Design review: a 65-residue minibinder against an IrrE N-terminal-like domain

The target is the IrrE N-terminal-like domain-containing protein from Candidatus Saccharibacteria, possibly one domain of a longer protein.
Target sequence: MAKTSWLIEQLKASKDNPLNFTKGTTFGWDYSTHTVTYDPSRRKCDAYLLHEVGHAILGHQGYQTDTQLLEMERAAWDKARELADMYQIIIDDSDIEESLDTYRDWLHSRSLCPHCNSTGLQAASNHYRCAACQHEWRVNEARTCALRRYSTKKRSR
Starting binder, the first baseline: NFFMSSRERRIYNRASAEARRELRKQIRRKILDEFLKAAKKALKKGDMTPEEFRDYFIQVAILAA

Backbone model:
Amino acid sequence: MAKTSWLIEQLKASKDNPLNFTKGTTFGWDYSTHTVTYDPSRRKCDAYLLHEVGHAILGHQGYQTDTQLLEMERAAWDKARELADMYQIIIDDSDIEESLDTYRDWLHSRSLCPHCNSTGLQAASNHYRCAACQHEWRVNEARTCALRRYSTKKRSR
Amino acid sequence: NFFMSSRERRIYNRASAEARRELRKQIRRKILDEFLKAAKKALKKGDMTPEEFRDYFIQVAILAA
């Protein structure tokens, strides 16, 4: 069973990508500073650390669509599994699915029509149109705060 | 809260990890069927283009996976 400090030293030694590792209260990847943030107090910290390293190896910077975001998250988990096999770390498939479900729930709530509660089509970044009633709205970036939806003009389509 | 009813959520919150995954799969199938019905209606009415229908189907399938 690997300690997190041992794992970080292994990842640094790979030399494929110079990464900075910083302790914090969350897990994250910052492309601009090449920094992985991790929470060593979290149960199964090593799995979530490898997920963020997966983003780093894949060069993820941002996304344009909800579909792209979910594919990027799945790809990061696929990379994390490769790393976990290499360093003999166990990643439970249920933990991966639960992580992806947090994104699915968040993206779904953003896509709910405030007029009729049907699921909308993403028309642009943070912009949706209802499939049932054609109402349009924008959303804030609200992963960690209250979601807000702002009605916009109807589209003629 | 991935389209769960209150009863489904109570069952989910008390279930083992394996049972939780099975319940989510069932809910995802239900969600996809409902979304397809709405999108097909919009397409027939001309409120959605064929390209938008394709993008919507992919979006829903990924959200429901």
């Amino acid at each position: 069973m690997a300690k997190t400090s041992w794992l970080i030293e292994q990842l640094k030694a790979s030399k494929d990508n110079p990464l900075n590792f910083t302790k914090g209260t969350t897990f994250g990847w910052d492309y601009s500073t090449h920094t992985v943030t991790y929470d060593p107090s979290r149960r199964k910290c090593d799995a979530y650390l490898l997920h963020e390293v997966g983003h780093a190896i894949l060069g993820h910077q941002g996304y344009q669509t909800d579909t792209q975001l979910l594919e990027m998250e799945r790809a990061a988990w696929d990379k994390a599994r490769e790393l976990a096999d290499m360093y003999q770390i166990i990643i439970d498939d249920s933990d991966i699915e639960e992580s992806l479900d947090t994104y699915r729930d968040w993206l779904h709530s953003r896509s709910l029509c405030p007029h009729c509660n049907s699921t909308g089509l993403q028309a642009a970044s943070n912009h949706y149109r209802c499939a049932a009633c054609q109402h349009e709205w924008r959303v804030n970036e609200a992963r960690t705060c209250a979601l807000r939806r702002y009605s916009t003009k109807k589209r003629s389509r | 809260n991935f389209f769960m009813s209150s009863r489904e959520r109570r069952i989910y919150n008390r279930a083992s990890a394996e049972a939780r995954r099975e319940l989510r799969k069932q809910i995802r199938r239900k969600i996809l069927d409902e979304f397809l019905k709405a999108a097909k209606k919009a397409l027939k009415k001309g409120d959605m283009t064929p390209e938008e229908f394709r993008d919507y189907f992919i979006q829903v399938a990924i959200l429901a996976a």
Every structure and every effect on binding described here is a model's reasonable guess, not a laboratory measurement.

After D47->F/E52->D, the predicted affinity for the target is lower. In the baseline, D47 sits in a binder loop against target Q134, while E52, on helix 3, lies on target L121 and forms a salt bridge with target R129. The model no longer places either new side chain with confidence. Aspartate keeps the charge of E52 but is shorter, so it may reach R129 less well; what the phenylalanine contributes can't be separated. Neither edit is kept.

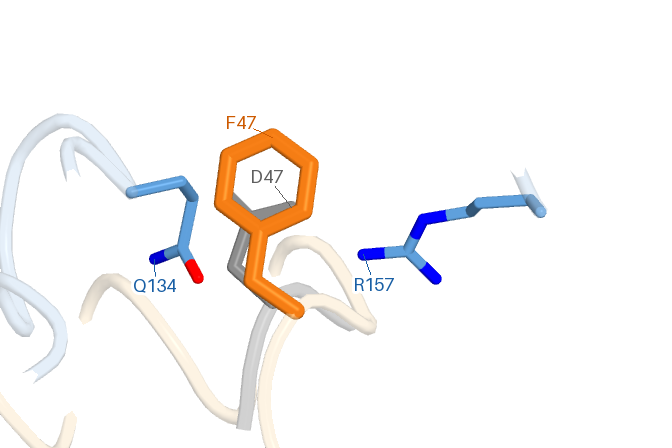
Close-up of D47->F, with the old side chain gray, the new one orange, and target residues Q134 and R157 blue. Here and below, any dashes link polar atoms that lie close in one sampled model; some don't hold up in repeat predictions, and the text doesn't count them.

The next variant is R24->Q/L63->F, predicted to be destabilizing for binding. R24, on binder helix 2, packs against target D101 and pairs with its negative charge; L63, near the end of helix 3, rests on target L107. Glutamine is polar but uncharged, so it can't replace the salt bridge, and phenylalanine is bulkier than the leucine it replaces. Either could plausibly hurt, and the modelled pose is too uncertain to say which does. The baseline stays as it was.

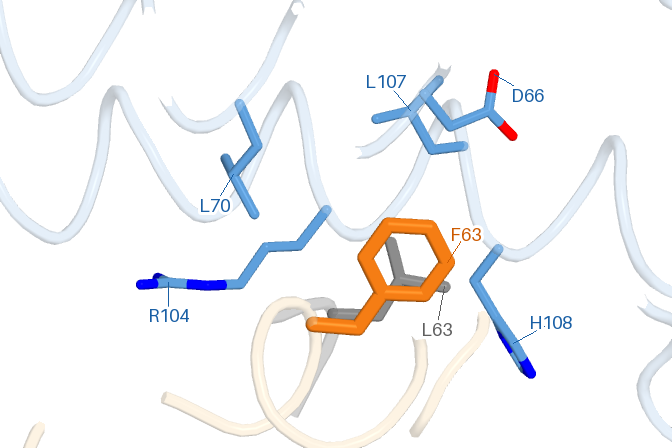
Close-up of L63->F beside target residues D66, L70, R104, L107 and H108.

Once M48->R/I58->K is introduced, the interaction between this binder and the target is predicted to weaken. M48 is a loop residue lying against target A131, and I58, on helix 3, has no steady contact with the target. Both edits put a positive charge where there was a greasy side chain. At position 48 that probably suits a small, nonpolar alanine poorly, though the variant has no reliable docked position to confirm it. Both edits are dropped.

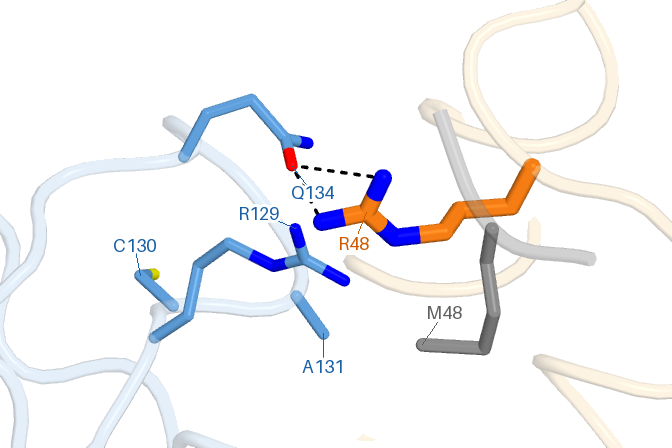
Close-up of M48->R with target residues R129, C130, A131 and Q134.

After R24->E/I58->M, the predicted affinity for the target is lower. The baseline's R24 pairs with target D101, and glutamate reverses its charge, setting negative against negative. Repulsion there is a likely part of the loss. I58 touches nothing steadily on the target, so its contacts give no reason for methionine to matter, but the two edits were only modelled together. The baseline carries on without them.

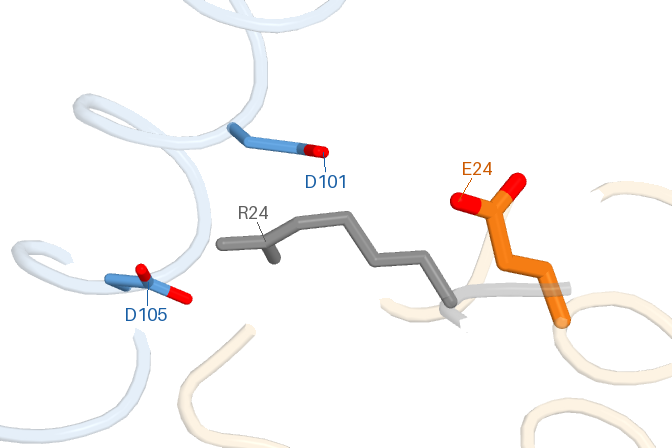
Close-up of R24->E facing target residues D101 and D105.

Next comes A42->M/E52->D, a variant predicted to be destabilizing for binding. A42, on helix 2, makes only marginal contact with target A131, whereas E52 holds the salt bridge to target R129 and lies on L121. Methionine adds bulk at a position that had little, and aspartate shortens the acidic side chain. Both are reasonable suspects, and since the interface isn't confidently modelled, neither can be singled out. Neither goes forward.

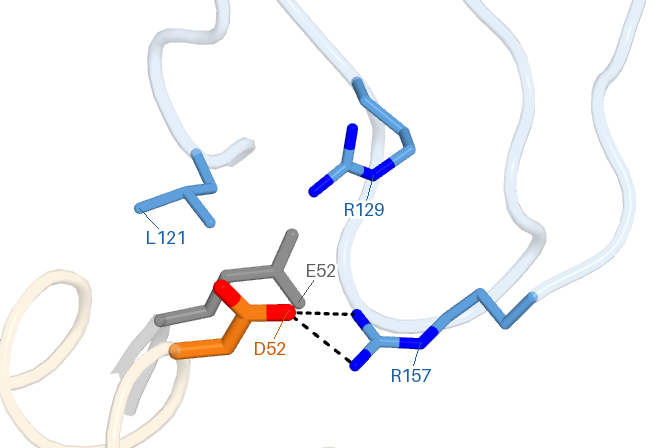
Close-up of E52->D with target residues L121, R129 and R157.

Once D47->A/E52->R is introduced, the interaction between this binder and the target is predicted to weaken sharply. D47 loses its whole polar group beside target Q134. At position 52, an acid that paired with target R129 becomes a base, so two positive charges would face each other. That reversal is the more obvious problem, although the pair was never split and the new contacts are unresolved. The baseline is unchanged.

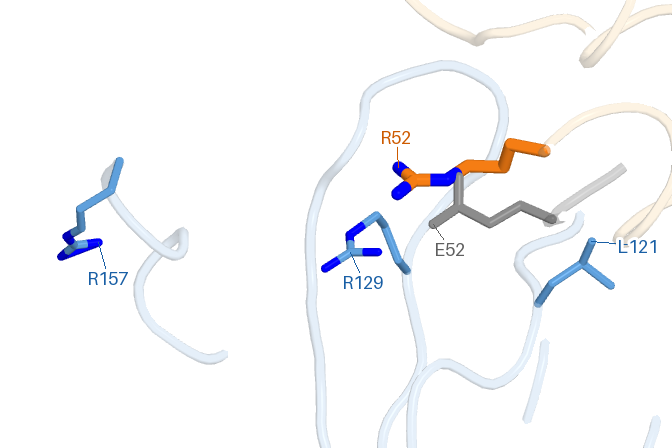
Close-up of E52->R with target residues L121, R129 and R157.

After R24->H/L63->Q, the predicted affinity for the target is much lower. Histidine is mostly uncharged at neutral pH, so it is a weak stand-in for the arginine that pairs with target D101. Glutamine brings a polar group to the spot where L63 covered target L107, a greasy residue. Each change probably costs something, but the model gives no dependable pose from which to divide the loss. Both edits are discarded.

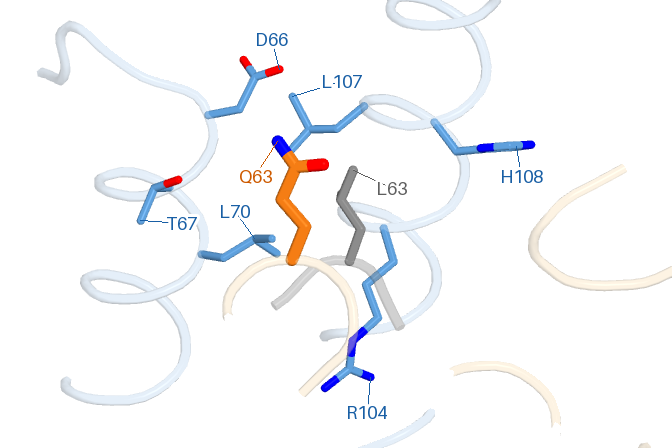
Close-up of L63->Q among target residues D66, T67, L70, R104, L107 and H108.

The variant A38->M/D55->F is predicted to be strongly destabilizing for binding. Both baseline residues sit at the margin of the interface: A38, on helix 2, grazes target A131, and D55, on helix 3, grazes target L121. Both replacements are much larger. Extra bulk may not fit where the two proteins only just meet, but with no trustworthy placement of either side chain this remains a guess. The baseline is retained.

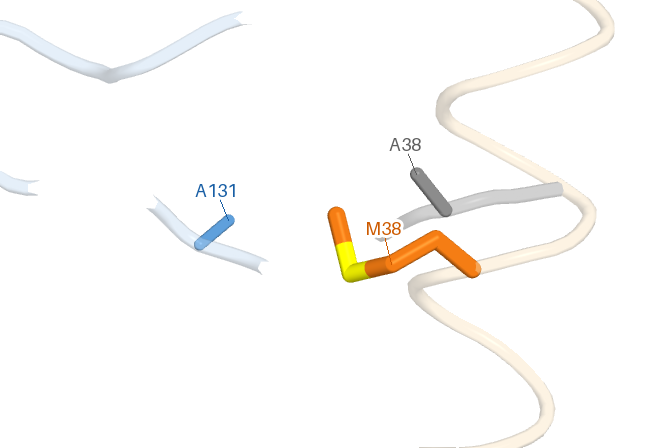
Close-up of A38->M next to target residue A131.

Once N1->K/L63->T is introduced, the interaction between this binder and the target is predicted to weaken. N1, at the start of the chain, has only a slight contact with target D105, where a lysine might have been expected to find a favorable charge. L63 is the better-established contact, lying on target L107, and threonine is both smaller and more polar. A thinner greasy contact may explain the result, though the edits came together and the pose is unclear. Neither is adopted.

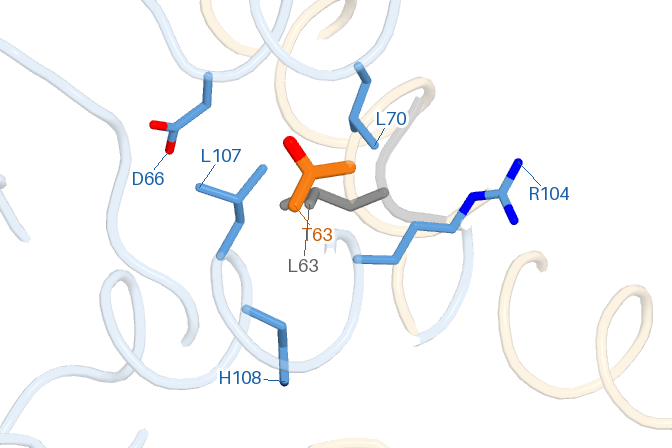
Close-up of L63->T with target residues D66, L70, R104, L107 and H108.

After F35->R/A42->L, the predicted affinity for the target is lower. F35 projects from helix 2 onto target T119, and A42, further along the same helix, lightly touches target A131. The first edit trades an aromatic ring for a long charged chain; the second enlarges a small residue. Neither new side chain has a confidently modelled contact, so the cause stays open. The baseline keeps F35 and A42.

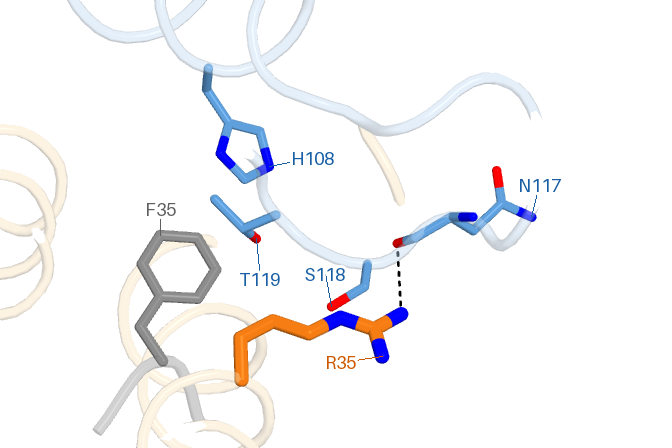
Close-up of F35->R with target residues H108, N117, S118 and T119.

Next is F2->H/M48->S, predicted to be destabilizing for binding. F2, in the binder's opening loop, lies against target D105, and M48 covers target A131 from another loop. Both edits replace a greasy side chain with a more polar one, and serine is also much smaller than methionine. Lost nonpolar contact is a fair inference, but the uncertain pose leaves the two contributions tangled. Neither edit is carried forward.

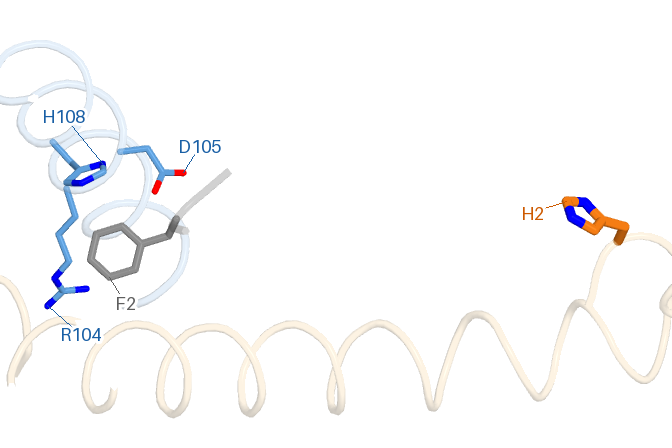
Close-up of F2->H, laid onto the earlier design's pose, with target residues R104, D105 and H108.

Once F3->H/Y56->F is introduced, the interaction between this binder and the target is predicted to persist about unaltered. Here the contacts can be read. H3 still lies on target H108, as F3 did, and adds a hydrogen bond to it. On helix 3, F56 keeps the baseline tyrosine's contacts with target L121 and A131 but gives up those with T119 and G120. The gain and the loss may roughly cancel. With no clear advantage, the baseline remains.

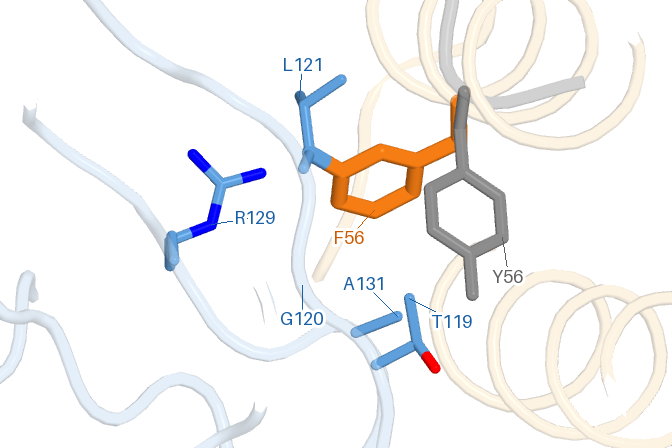
Close-up of Y56->F with target residues T119, G120, L121, R129 and A131.

After I58->V/I62->L, the predicted affinity for the target is higher. On helix 3, I62 packed on target T67 and L70; L62 keeps T67, exchanges L70 for E71, and its backbone now hydrogen-bonds to target R104. V58 gains a faint contact with T67, and the unedited L63 also reaches target H108. The added contacts may account for the gain, though they can't be assigned to one edit. Both V58 and L62 become part of the new baseline.

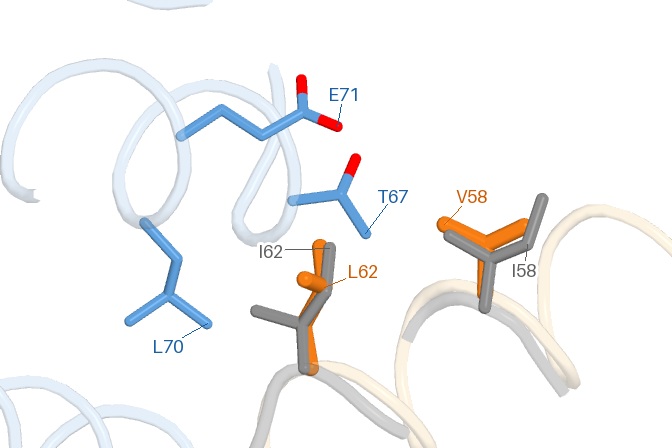
Close-up of I62->L and I58->V with target residues T67, L70 and E71.

The variant V58->I/L62->K is predicted to be strongly destabilizing for binding. Its first edit simply restores the isoleucine of the starting binder, which makes K62 the likelier culprit. L62 packs on target T67 and E71, and lysine puts a charge at the end of a side chain that had been wholly greasy. The nearby acid E71 evidently doesn't rescue it in the model, which finds no reliable pose. The baseline keeps V58 and L62.

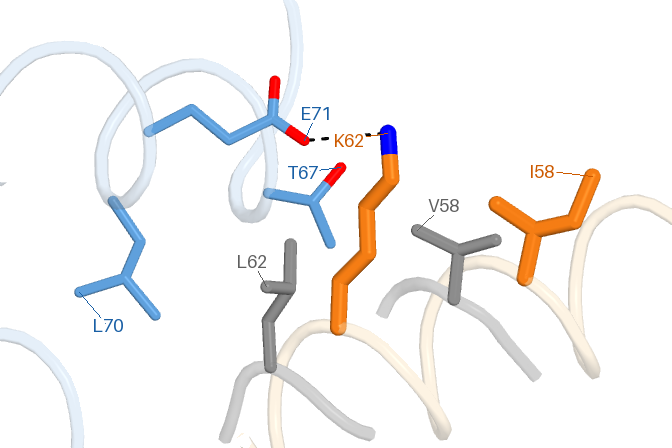
Close-up of L62->K and V58->I with target residues T67, L70 and E71.

Once F3->H/R24->Y is introduced, the interaction between this binder and the target is predicted to weaken sharply. In the current baseline, R24 forms salt bridges with both target D101 and D105, and tyrosine has no positive charge with which to replace them. H3 appeared earlier in a variant that held level, so the loss of R24 is the stronger suspect, although the backgrounds differ and the new pose is unresolved. Neither edit is kept.

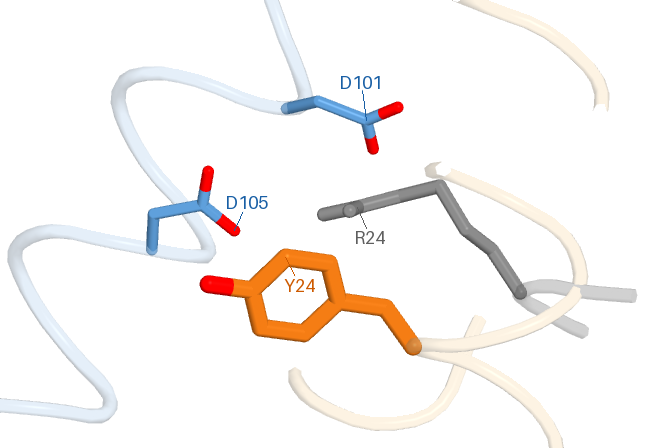
Close-up of R24->Y facing target residues D101 and D105.

After L62->F/A65->T, the predicted affinity for the target is much lower. Yet the listed contacts look respectable: F62 packs on target T67, L70 and E71, and the backbone of T65 takes up a hydrogen bond to target R104 as the backbone of residue 62 gives one up. The visible cost is that L63 no longer packs on target H108. That alone hardly explains so large a drop; the bulk of the phenylalanine may carry a strain that the contacts don't show. The baseline stands.

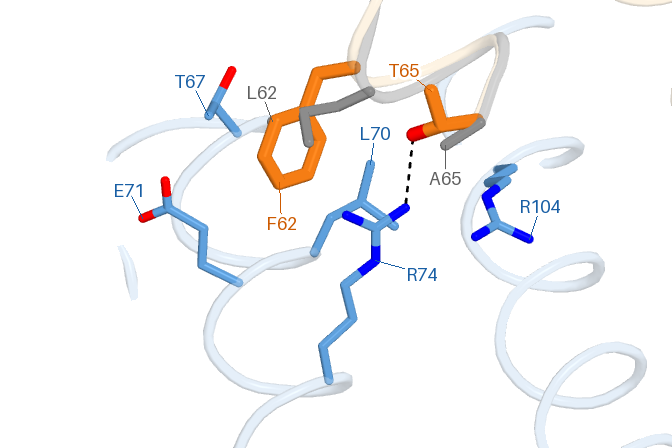
Close-up of L62->F and A65->T with target residues T67, L70, E71, R74 and R104.

Next is Q59->A/L63->E, predicted to be strongly destabilizing for binding. The side chain of Q59, on helix 3, hydrogen-bonds to the backbone of target G120 and Q122, and alanine can't do that. L63 packs on target R104, L107 and H108, and glutamate swaps its greasy surface for a charge. Both losses are plausible causes, and without a confident pose their shares can't be told apart. Both edits are rejected.

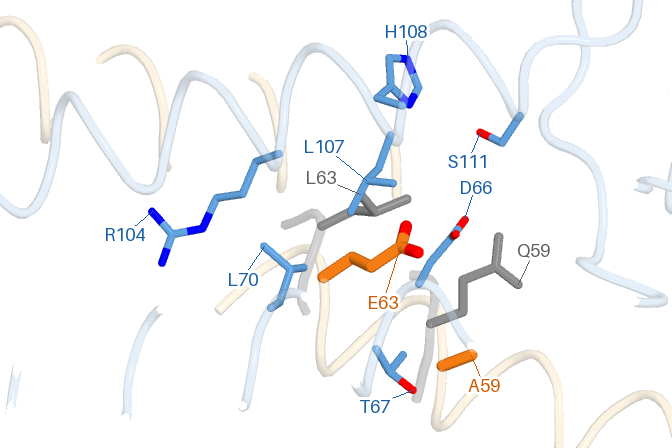
Close-up of L63->E and Q59->A with target residues D66, T67, L70, R104, L107, H108 and S111.

Once N1->Q/F35->G is introduced, the interaction between this binder and the target is predicted to strengthen greatly. Residue 1 has no steady target contact before or after. At position 35, the ring that lay on target T119 is gone, and glycine only grazes target S118 and A131. Elsewhere on helix 2, R21 now packs on target E98, K25 forms a salt bridge with target D101, and R28 packs on target R104. Removing bulk at 35 may let the basic residues engage better, an inference the paired edit leaves unproven. Q1 and G35 join the baseline.

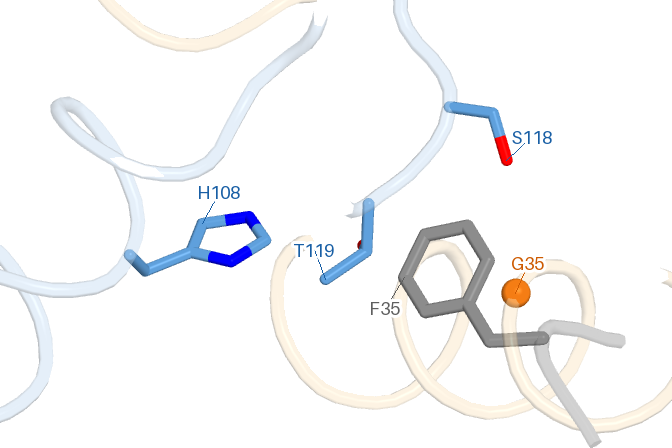
Close-up of F35->G with target residues H108, S118 and T119.

After K30->E/D47->L, the predicted affinity for the target is about the same. Residue 30, on helix 2, has no steady contact with the target as either lysine or glutamate, so its change of charge has no evident partner to affect. D47 only brushed target R129 and Q134, while L47 packs on Q134. That modest new contact brings no visible benefit. The baseline is left as it was.

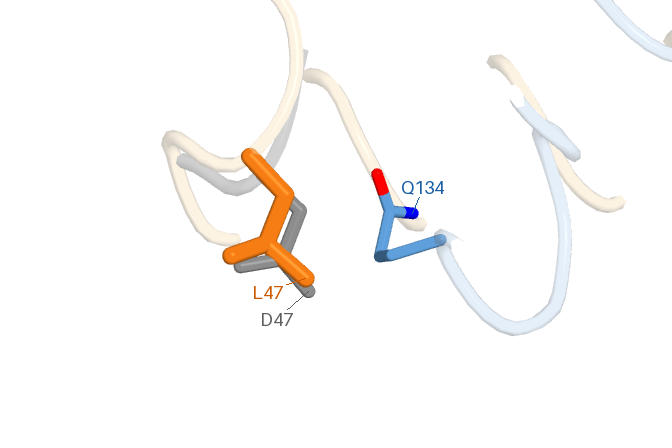
Close-up of D47->L beside target residue Q134.

The best design overall is therefore the starting binder with N1->Q, F35->G, I58->V and I62->L, and its predicted binding is far better than the start's.
Final binder sequence: QFFMSSRERRIYNRASAEARRELRKQIRRKILDEGLKAAKKALKKGDMTPEEFRDYFVQVALLAA

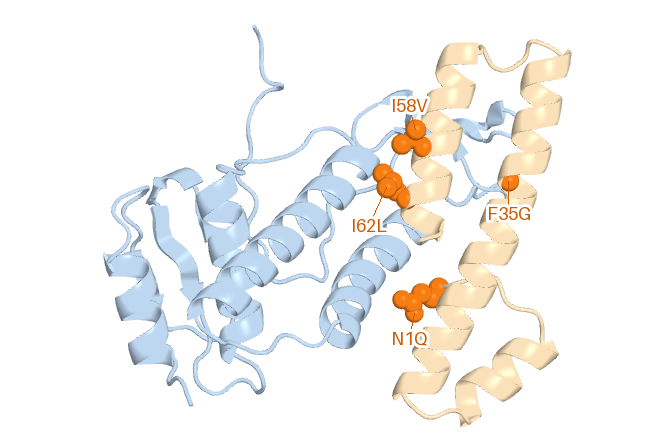
The whole final complex, with the target pale blue, the binder pale orange, and the side chains that differ from the start shown as orange spheres.

What the predictions favor, first, is a positively charged face on binder helix 2. In the final model R21, R24, K25 and R28 meet the target's acidic E98, D101 and D105. Position 24 was changed to Q, E, H and Y, and every variant fell; none of the four offers arginine's full positive charge, though each had a companion edit. R21, K25 and R28 were never varied, so their value rests on modelled contacts alone.

Helix 3 needs a greasier end. Leucine is the best-supported choice at 63, against target L70, L107 and H108: F, Q, T and E all came with losses. At 62, leucine arrived with a gain, while K and F accompanied large drops. Further up the helix, E52 suits target R129, and both the shorter acid and the reversed charge did worse in company. Q59 should keep its side-chain hydrogen bonds to the target backbone. An aromatic residue belongs at 56, where tyrosine and phenylalanine came out about level, again with a second edit present.

In the loop, M48 favors a greasy side chain over target A131; R and S both appeared in weaker variants. Position 47 is less clear, since F and A accompanied losses but L held level.

What to avoid is bulk at the close approach of helix 2. Larger residues at 38 and 42 came only with losses, and the largest predicted gain came with glycine at 35, where arginine had not helped. Test that glycine alone first: its partner at residue 1 touches nothing steadily, but the credit is still formally shared.